# A minibinder against a Dps-family protein

The target is a DNA-binding ferritin-like protein (Dps family) from Actinomycetes.

Target sequence: MNNLLNRLVGDKKAWKRMEARAAELPADYRTVYSEMKSYMWRFTAGDGMDIVAILRDVLDLFETEAAAGRPVVEVTGTDLAAFCDAWLPEQHDAYRDKLRANLNEVAQKLS

Starting binder: SELEEKLERAKEYKEMFRKKGEKILENLKKEGSNDPEAIQRALDYLRVADFLQSRAKSLEKEIEEEKKKNQ

This is the structural model for those sequences.
Amino acid sequence: MNNLLNRLVGDKKAWKRMEARAAELPADYRTVYSEMKSYMWRFTAGDGMDIVAILRDVLDLFETEAAAGRPVVEVTGTDLAAFCDAWLPEQHDAYRDKLRANLNEVAQKLS
Amino acid sequence: SELEEKLERAKEYKEMFRKKGEKILENLKKEGSNDPEAIQRALDYLRVADFLQSRAKSLEKEIEEEKKKNQ
């Protein structure tokens, strides 16, 4: 899990500081943030710096709303995947579709 | 500054969530649809935009307080 992030981020200290901030969140926020990380890293492209910047901004929001006492589901809604997708740029959607199409083309050639 | 960068990103994400929510509602209106999952998704996006707007207001206040300290 950390191995891919270390290769893409390039600064282990900055990532470690973000992990320490996340560990201070209430349990419901910690669970959601962890699942967001796992989900979003599946869509990394290029150097992955956009994903790290997104997670930092999400963490800022979560810290603010957790301090206000809001349950995490009130912030994200029940469709967590839609919440995550909304943070991703539209070009990530097109890039993801291209990568999926390339994989399916390989399978088609083998069948 | 760091506060000003945070403010600008909060405004950018607020507009992004607002536009996504409003687009869903506009598409539902054009199609004459009342799909409850799409309505809920739009409302969830608009709620996130409201939280980000509130955060932006808080950051603006912090920035003004920092300016007063430097006067």

All structures and binding changes described here come from computer prediction rather than measurement.

## Along the binder's two helices

The M16→F, I39→K form of the binder is predicted to grip the target less tightly than the starting design, which remains the incumbent. The swaps put an aromatic ring in helix 1 and a charge in helix 2. Neither design docks reliably, so no contact explains the decline.

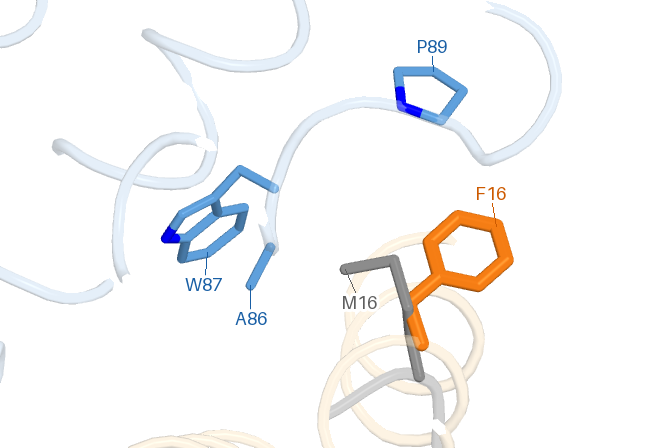
M16→F beside target A86, W87 and P89, with the old side chain gray, the new one orange and target residues blue. Here and below, any dashes link polar atoms that lie close in one sampled model; only those that persist from model to model count as bonds in the text.

Grafting F17→Y onto the incumbent loosens its modelled grip. The swap adds only a hydroxyl to a ring in helix 1, but with the binder's placement still uncertain, that group's surroundings are unknown.

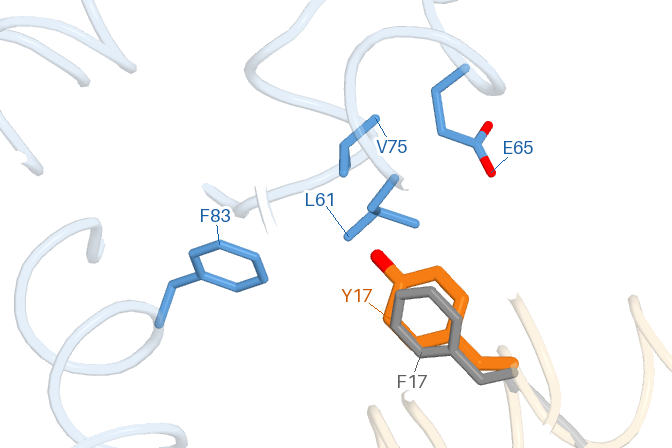
F17→Y with target L61, E65, V75 and F83, the old binder overlaid on the new pose.

Pairing R41→H with R47→K impairs predicted binding. Helix 2 gives up two arginines and their capacity for multiple hydrogen bonds. No dependable pose emerges, and neither swap can be singled out.

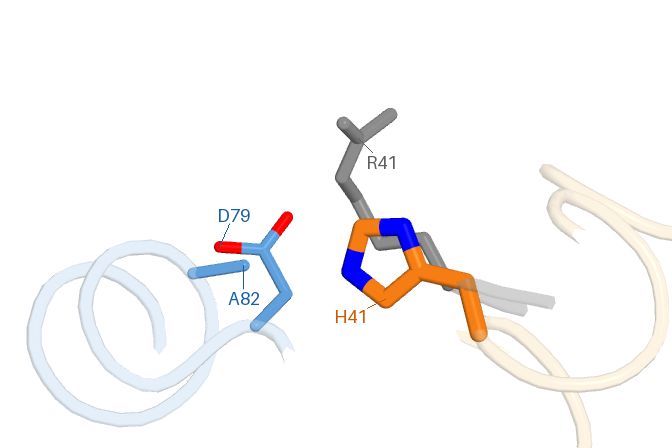
R41→H near target D79 and A82.

For K20→D, the computed call is weaker binding. This reverses a charge in helix 1 and shortens the side chain, but the docking is too uncertain to say which matters.

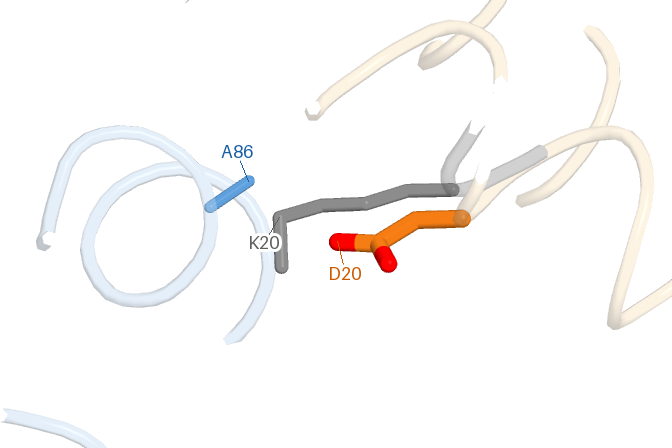
K20→D near target A86.

The binder bearing R55→A is expected to engage the target about as tightly as the incumbent does. The alanine in helix 2 makes no consistent contact, and the arginine had no established partner to lose. The swap is not kept.

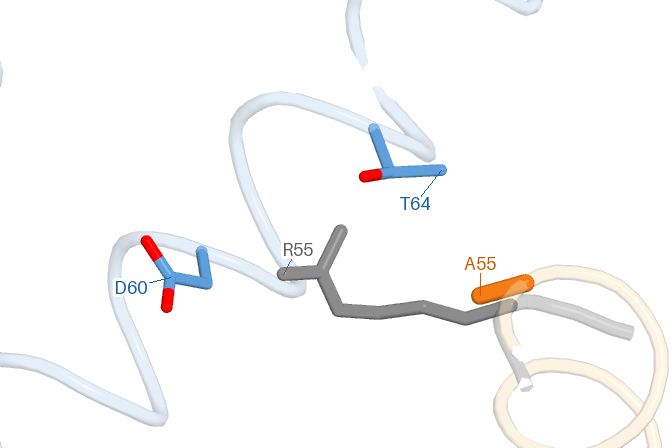
R55→A near target D60 and T64.

The R47→W form has a weaker predicted grip. A large ring replaces a flexible cation in helix 2, and the model still cannot place the binder with confidence.

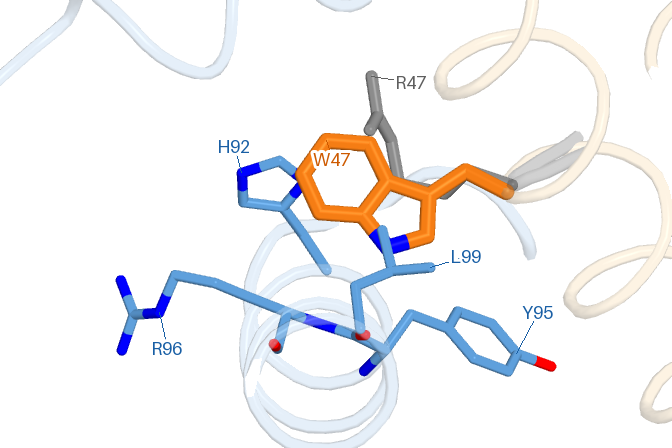
R47→W with target H92, Y95, R96 and L99, the old binder overlaid on the new pose.

## Around target D57, L61 and W87

Introducing Y13→A improves the modelled grip, and this variant becomes the incumbent. The binder now settles into a defined pose, with A13 in helix 1 resting against target W87. The tyrosine may have fitted poorly here, though there are no reliable earlier contacts for comparison.

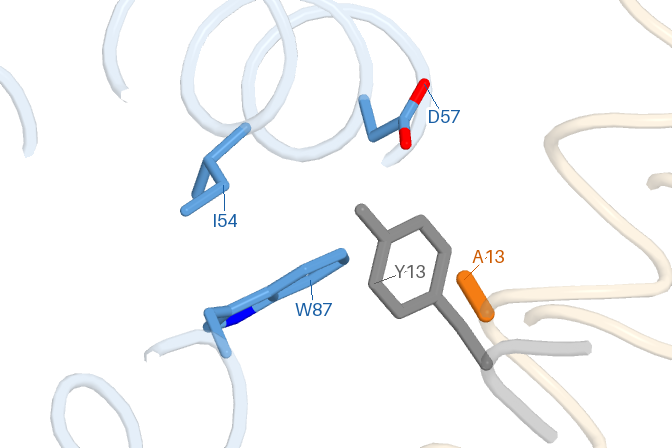
Y13→A among target I54, D57 and W87.

Combining R9→K with D44→E greatly impairs predicted binding. In the incumbent, binder R9 in helix 1 forms salt bridges with target D57 and D60 and lies against the like-charged R56, while binder D44 in helix 2 only grazes target G77. Both swaps preserve charge, yet the defined pose disappears. Lysine may be unable to span two carboxylates as arginine does, but the effects of the two swaps cannot be separated.

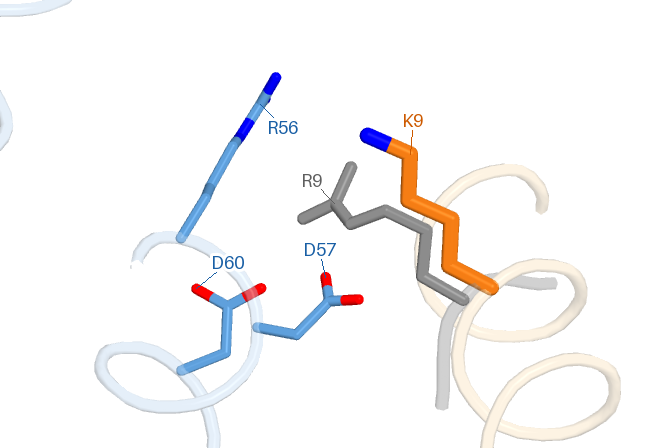
R9→K beside target R56, D57 and D60.

For L52→M, the forecast is much weaker binding. Binder L52 in helix 2 nestles against target L61, whereas the methionine variant has no trustworthy pose. Both side chains are hydrophobic, which suggests that this contact depends on leucine's branched shape.

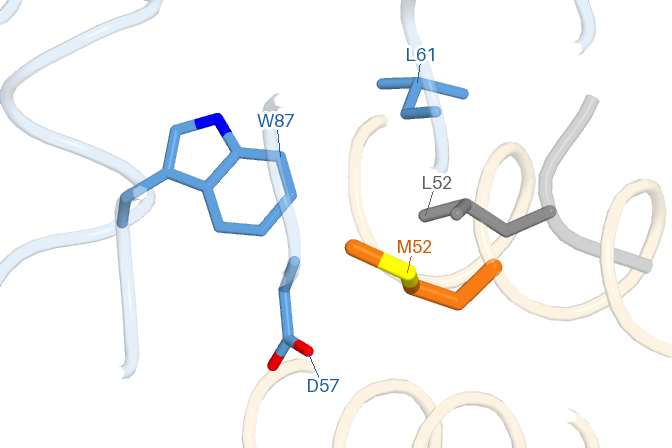
L52→M among target D57, L61 and W87.

The binder bearing R9→A engages the target far less tightly in the model. Alanine cannot form the salt bridges to target D57 and D60, and the docking again becomes uncertain. This single swap implicates R9 as an anchor.

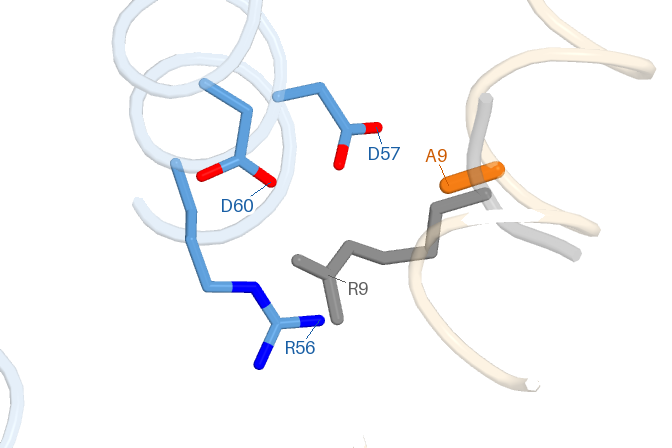
R9→A beside target R56, D57 and D60.

The A13→R, S54→A form is predicted to grip far more tightly, and it takes over as incumbent. Binder R13 retains the contact with target W87 and adds packing and a salt bridge with target D57. Arginine suits such a spot, since its long stem can lie against a ring while its tip pairs with an acid. Binder position 54 in helix 2 has no persistent contact before or after, and binder M16 loses touch with target A86. The new salt bridge is the likeliest source of the gain, although neither swap is tested alone.

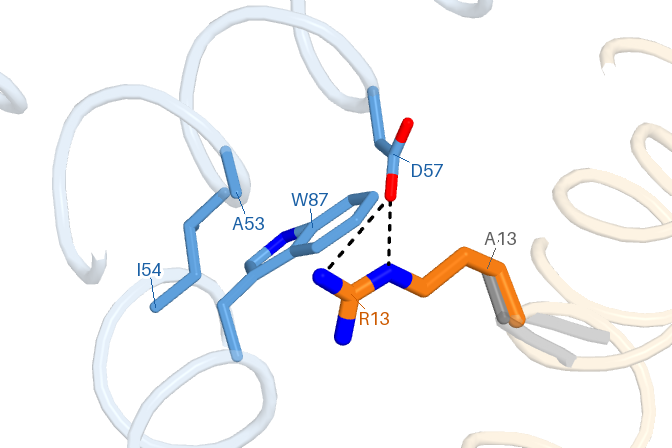
A13→R among target A53, I54, D57 and W87.

## From target E65 to W87

Grafting D44→Y onto the incumbent sharply loosens its computed grip. Where the aspartate brushed the target loop at G77 and T78, the tyrosine presses on G77, and binder F51 picks up target E74. However, binder F17 loses target F83, binder R41 loses target A82, and binder Y45 gives up its hydrogen bond to the A82 backbone. The bulky ring seems to lever the binder away from more valuable contacts.

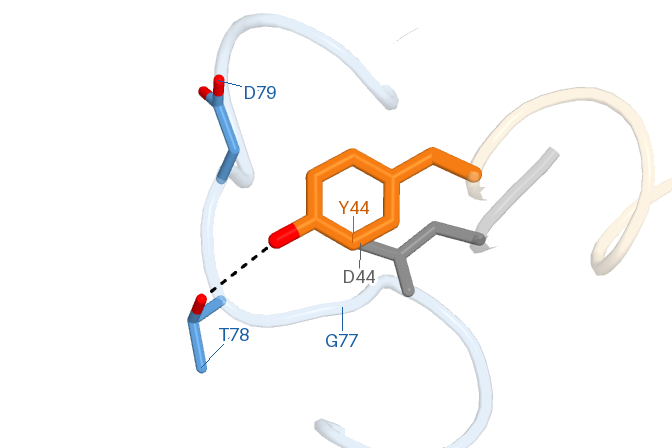
D44→Y beside target G77, T78 and D79.

K20→M greatly impairs predicted binding. Both lysine and methionine at this binder position lie against target A86, so the contacts do not explain the loss. The positive charge may matter, which would also fit the earlier result with aspartate.

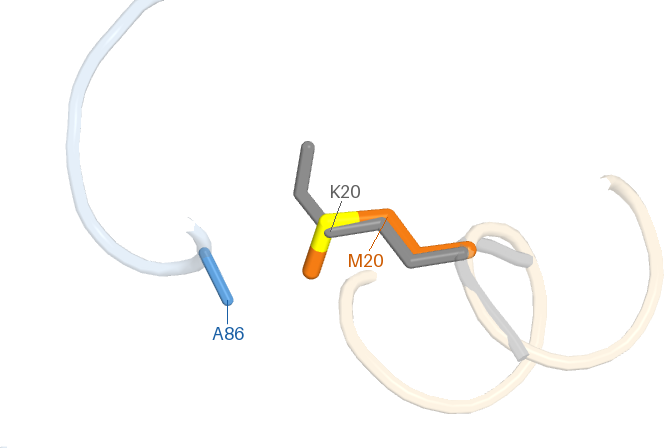
K20→M beside target A86.

With F51→H, modelled binding goes down. Binder F51 in helix 2 rests on target E65, R70 and V75, and histidine keeps all three while adding a hydrogen bond to E65. That bond may not repay the cost of burying a smaller, more polar ring.

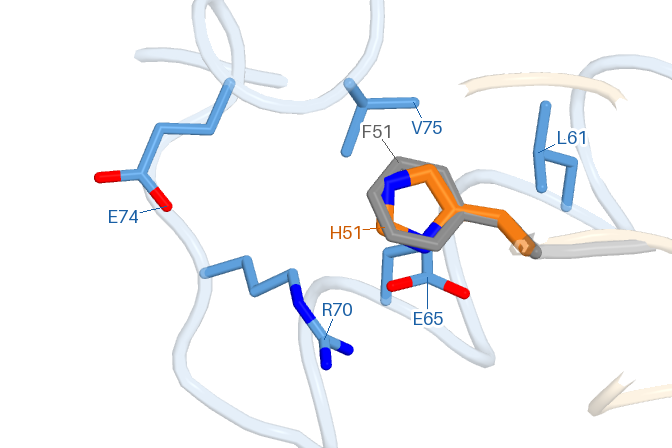
F51→H among target L61, E65, R70, E74 and V75.

The binder bearing F17→I is predicted to engage the target about as tightly as the incumbent, which stays in place. Isoleucine keeps target A86 and W87 but no longer reaches F83. Binder R13 gains a hydrogen bond to the target A53 backbone and packing with I54, while moving near the like-charged R56. Binder K20 loses target A86, R41 loses target A82, and Y45 loses its hydrogen bond. Gains and losses apparently cancel.

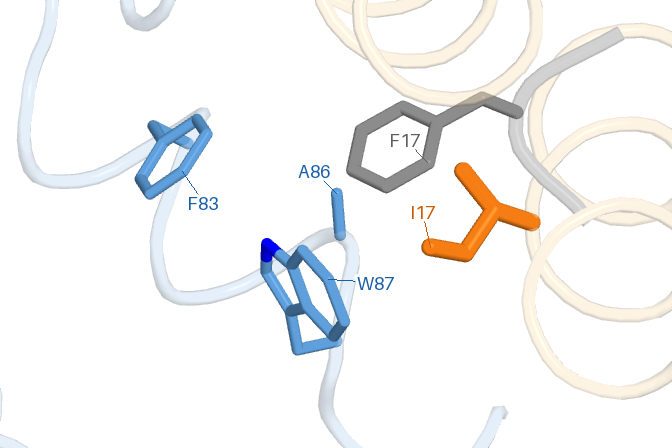
F17→I against target F83, A86 and W87.

## The target's acidic patch and its neighbours

The R9→L, F17→K form has a far weaker predicted grip. The binder adopts a different pose, in which L9 has no lasting contact and the salt bridges from that position are gone. Binder K17 leaves the hydrophobic contacts that phenylalanine made, instead pairing with target E90 and hydrogen bonding to the backbone of target A86 and L88. These new polar links evidently do not compensate for what the two swaps remove.

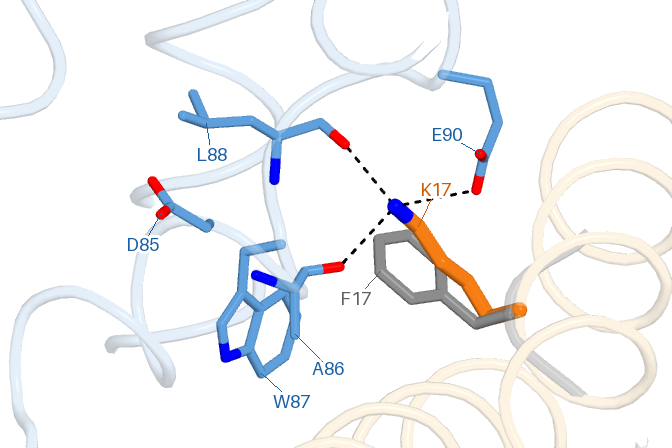
F17→K with target D85, A86, W87, L88 and E90, the old binder overlaid on the new pose.

Grafting R9→K and F51→I onto the incumbent greatly loosens its modelled grip. Binder K9 only skims target D57, where arginine bridged both aspartates. Binder I51 keeps target E65 and R70 but misses V75, and binder R55 loses its salt bridge to target D60. Either swap could contribute, though the contacts again suggest that lysine is a poor stand-in at position 9.

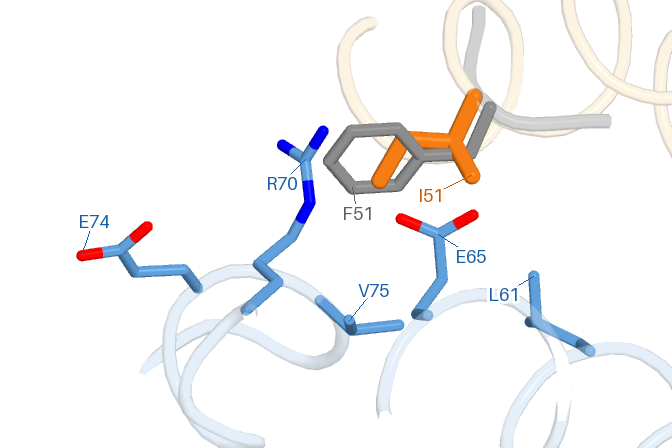
F51→I among target L61, E65, R70, E74 and V75.

Together, R9→T and R13→K severely impair predicted binding. Both binder arginines that paired with target D57 are gone, and no reliable pose remains. Threonine is short and uncharged, and since losing R9 alone was already costly, this variant says little about lysine at position 13.

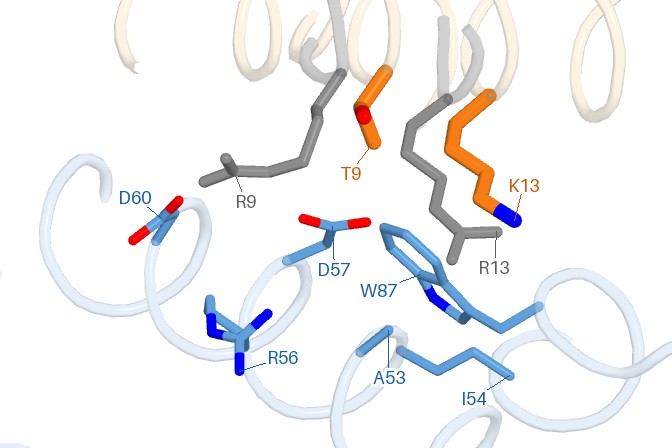
R9→T and R13→K with target A53, I54, R56, D57, D60 and W87.

For R13→F, the computed call is much weaker binding. Phenylalanine still meets target W87 but cannot pair with D57. Binder R9 also loses its salt bridge to target D60 and its packing with R56. Binder M16 shifts from target W87 to A86, and binder D44 settles against target G77. Because S54→A is still present, this variant shows that R13 itself matters, probably by both pairing with D57 and keeping R9 in register.

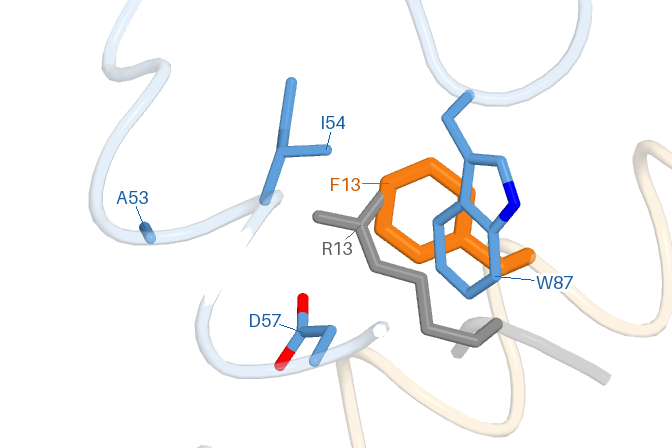
R13→F among target A53, I54, D57 and W87.

## What the target asks of a binder

The best design differs from the start by Y13→R and S54→A. It has a confidently modelled interface and far stronger predicted binding.

Final binder: SELEEKLERAKERKEMFRKKGEKILENLKKEGSNDPEAIQRALDYLRVADFLQARAKSLEKEIEEEKKKNQ

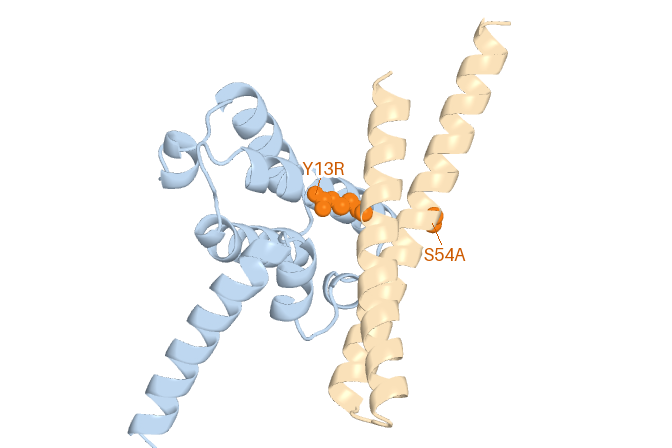
The whole final complex, with the target pale blue, the binder pale orange and the side chains that differ from the start as orange spheres.

The predictions favor arginines facing the target's acidic patch. Binder R9 spans target D57 and D60, while binder R13 pairs with D57 and lies against W87. Binder R55 also pairs with target D60 and hydrogen bonds to T64, though it is tested only before the pose becomes defined.

Beside these charges, the predictions favor well-fitted hydrophobic side chains: binder L52 against target L61, F51 across target E65, R70 and V75, and phenylalanine or isoleucine at binder position 17 against target A86 and W87. Binder M16 and V48 add packing with target W87 and F83 respectively. Lysine is preferred at binder position 20. In helix 2, R41 pairs with target D79, while Y45 and R47 hydrogen bond to the target backbone at A82 and E74.

The predictions disfavor replacing R9, putting an aromatic ring at binder position 13, crowding the target's G77 loop from position 44, and exchanging F51 for histidine or L52 for methionine. At this site, a new contact offers little if it displaces those already holding the binder in place.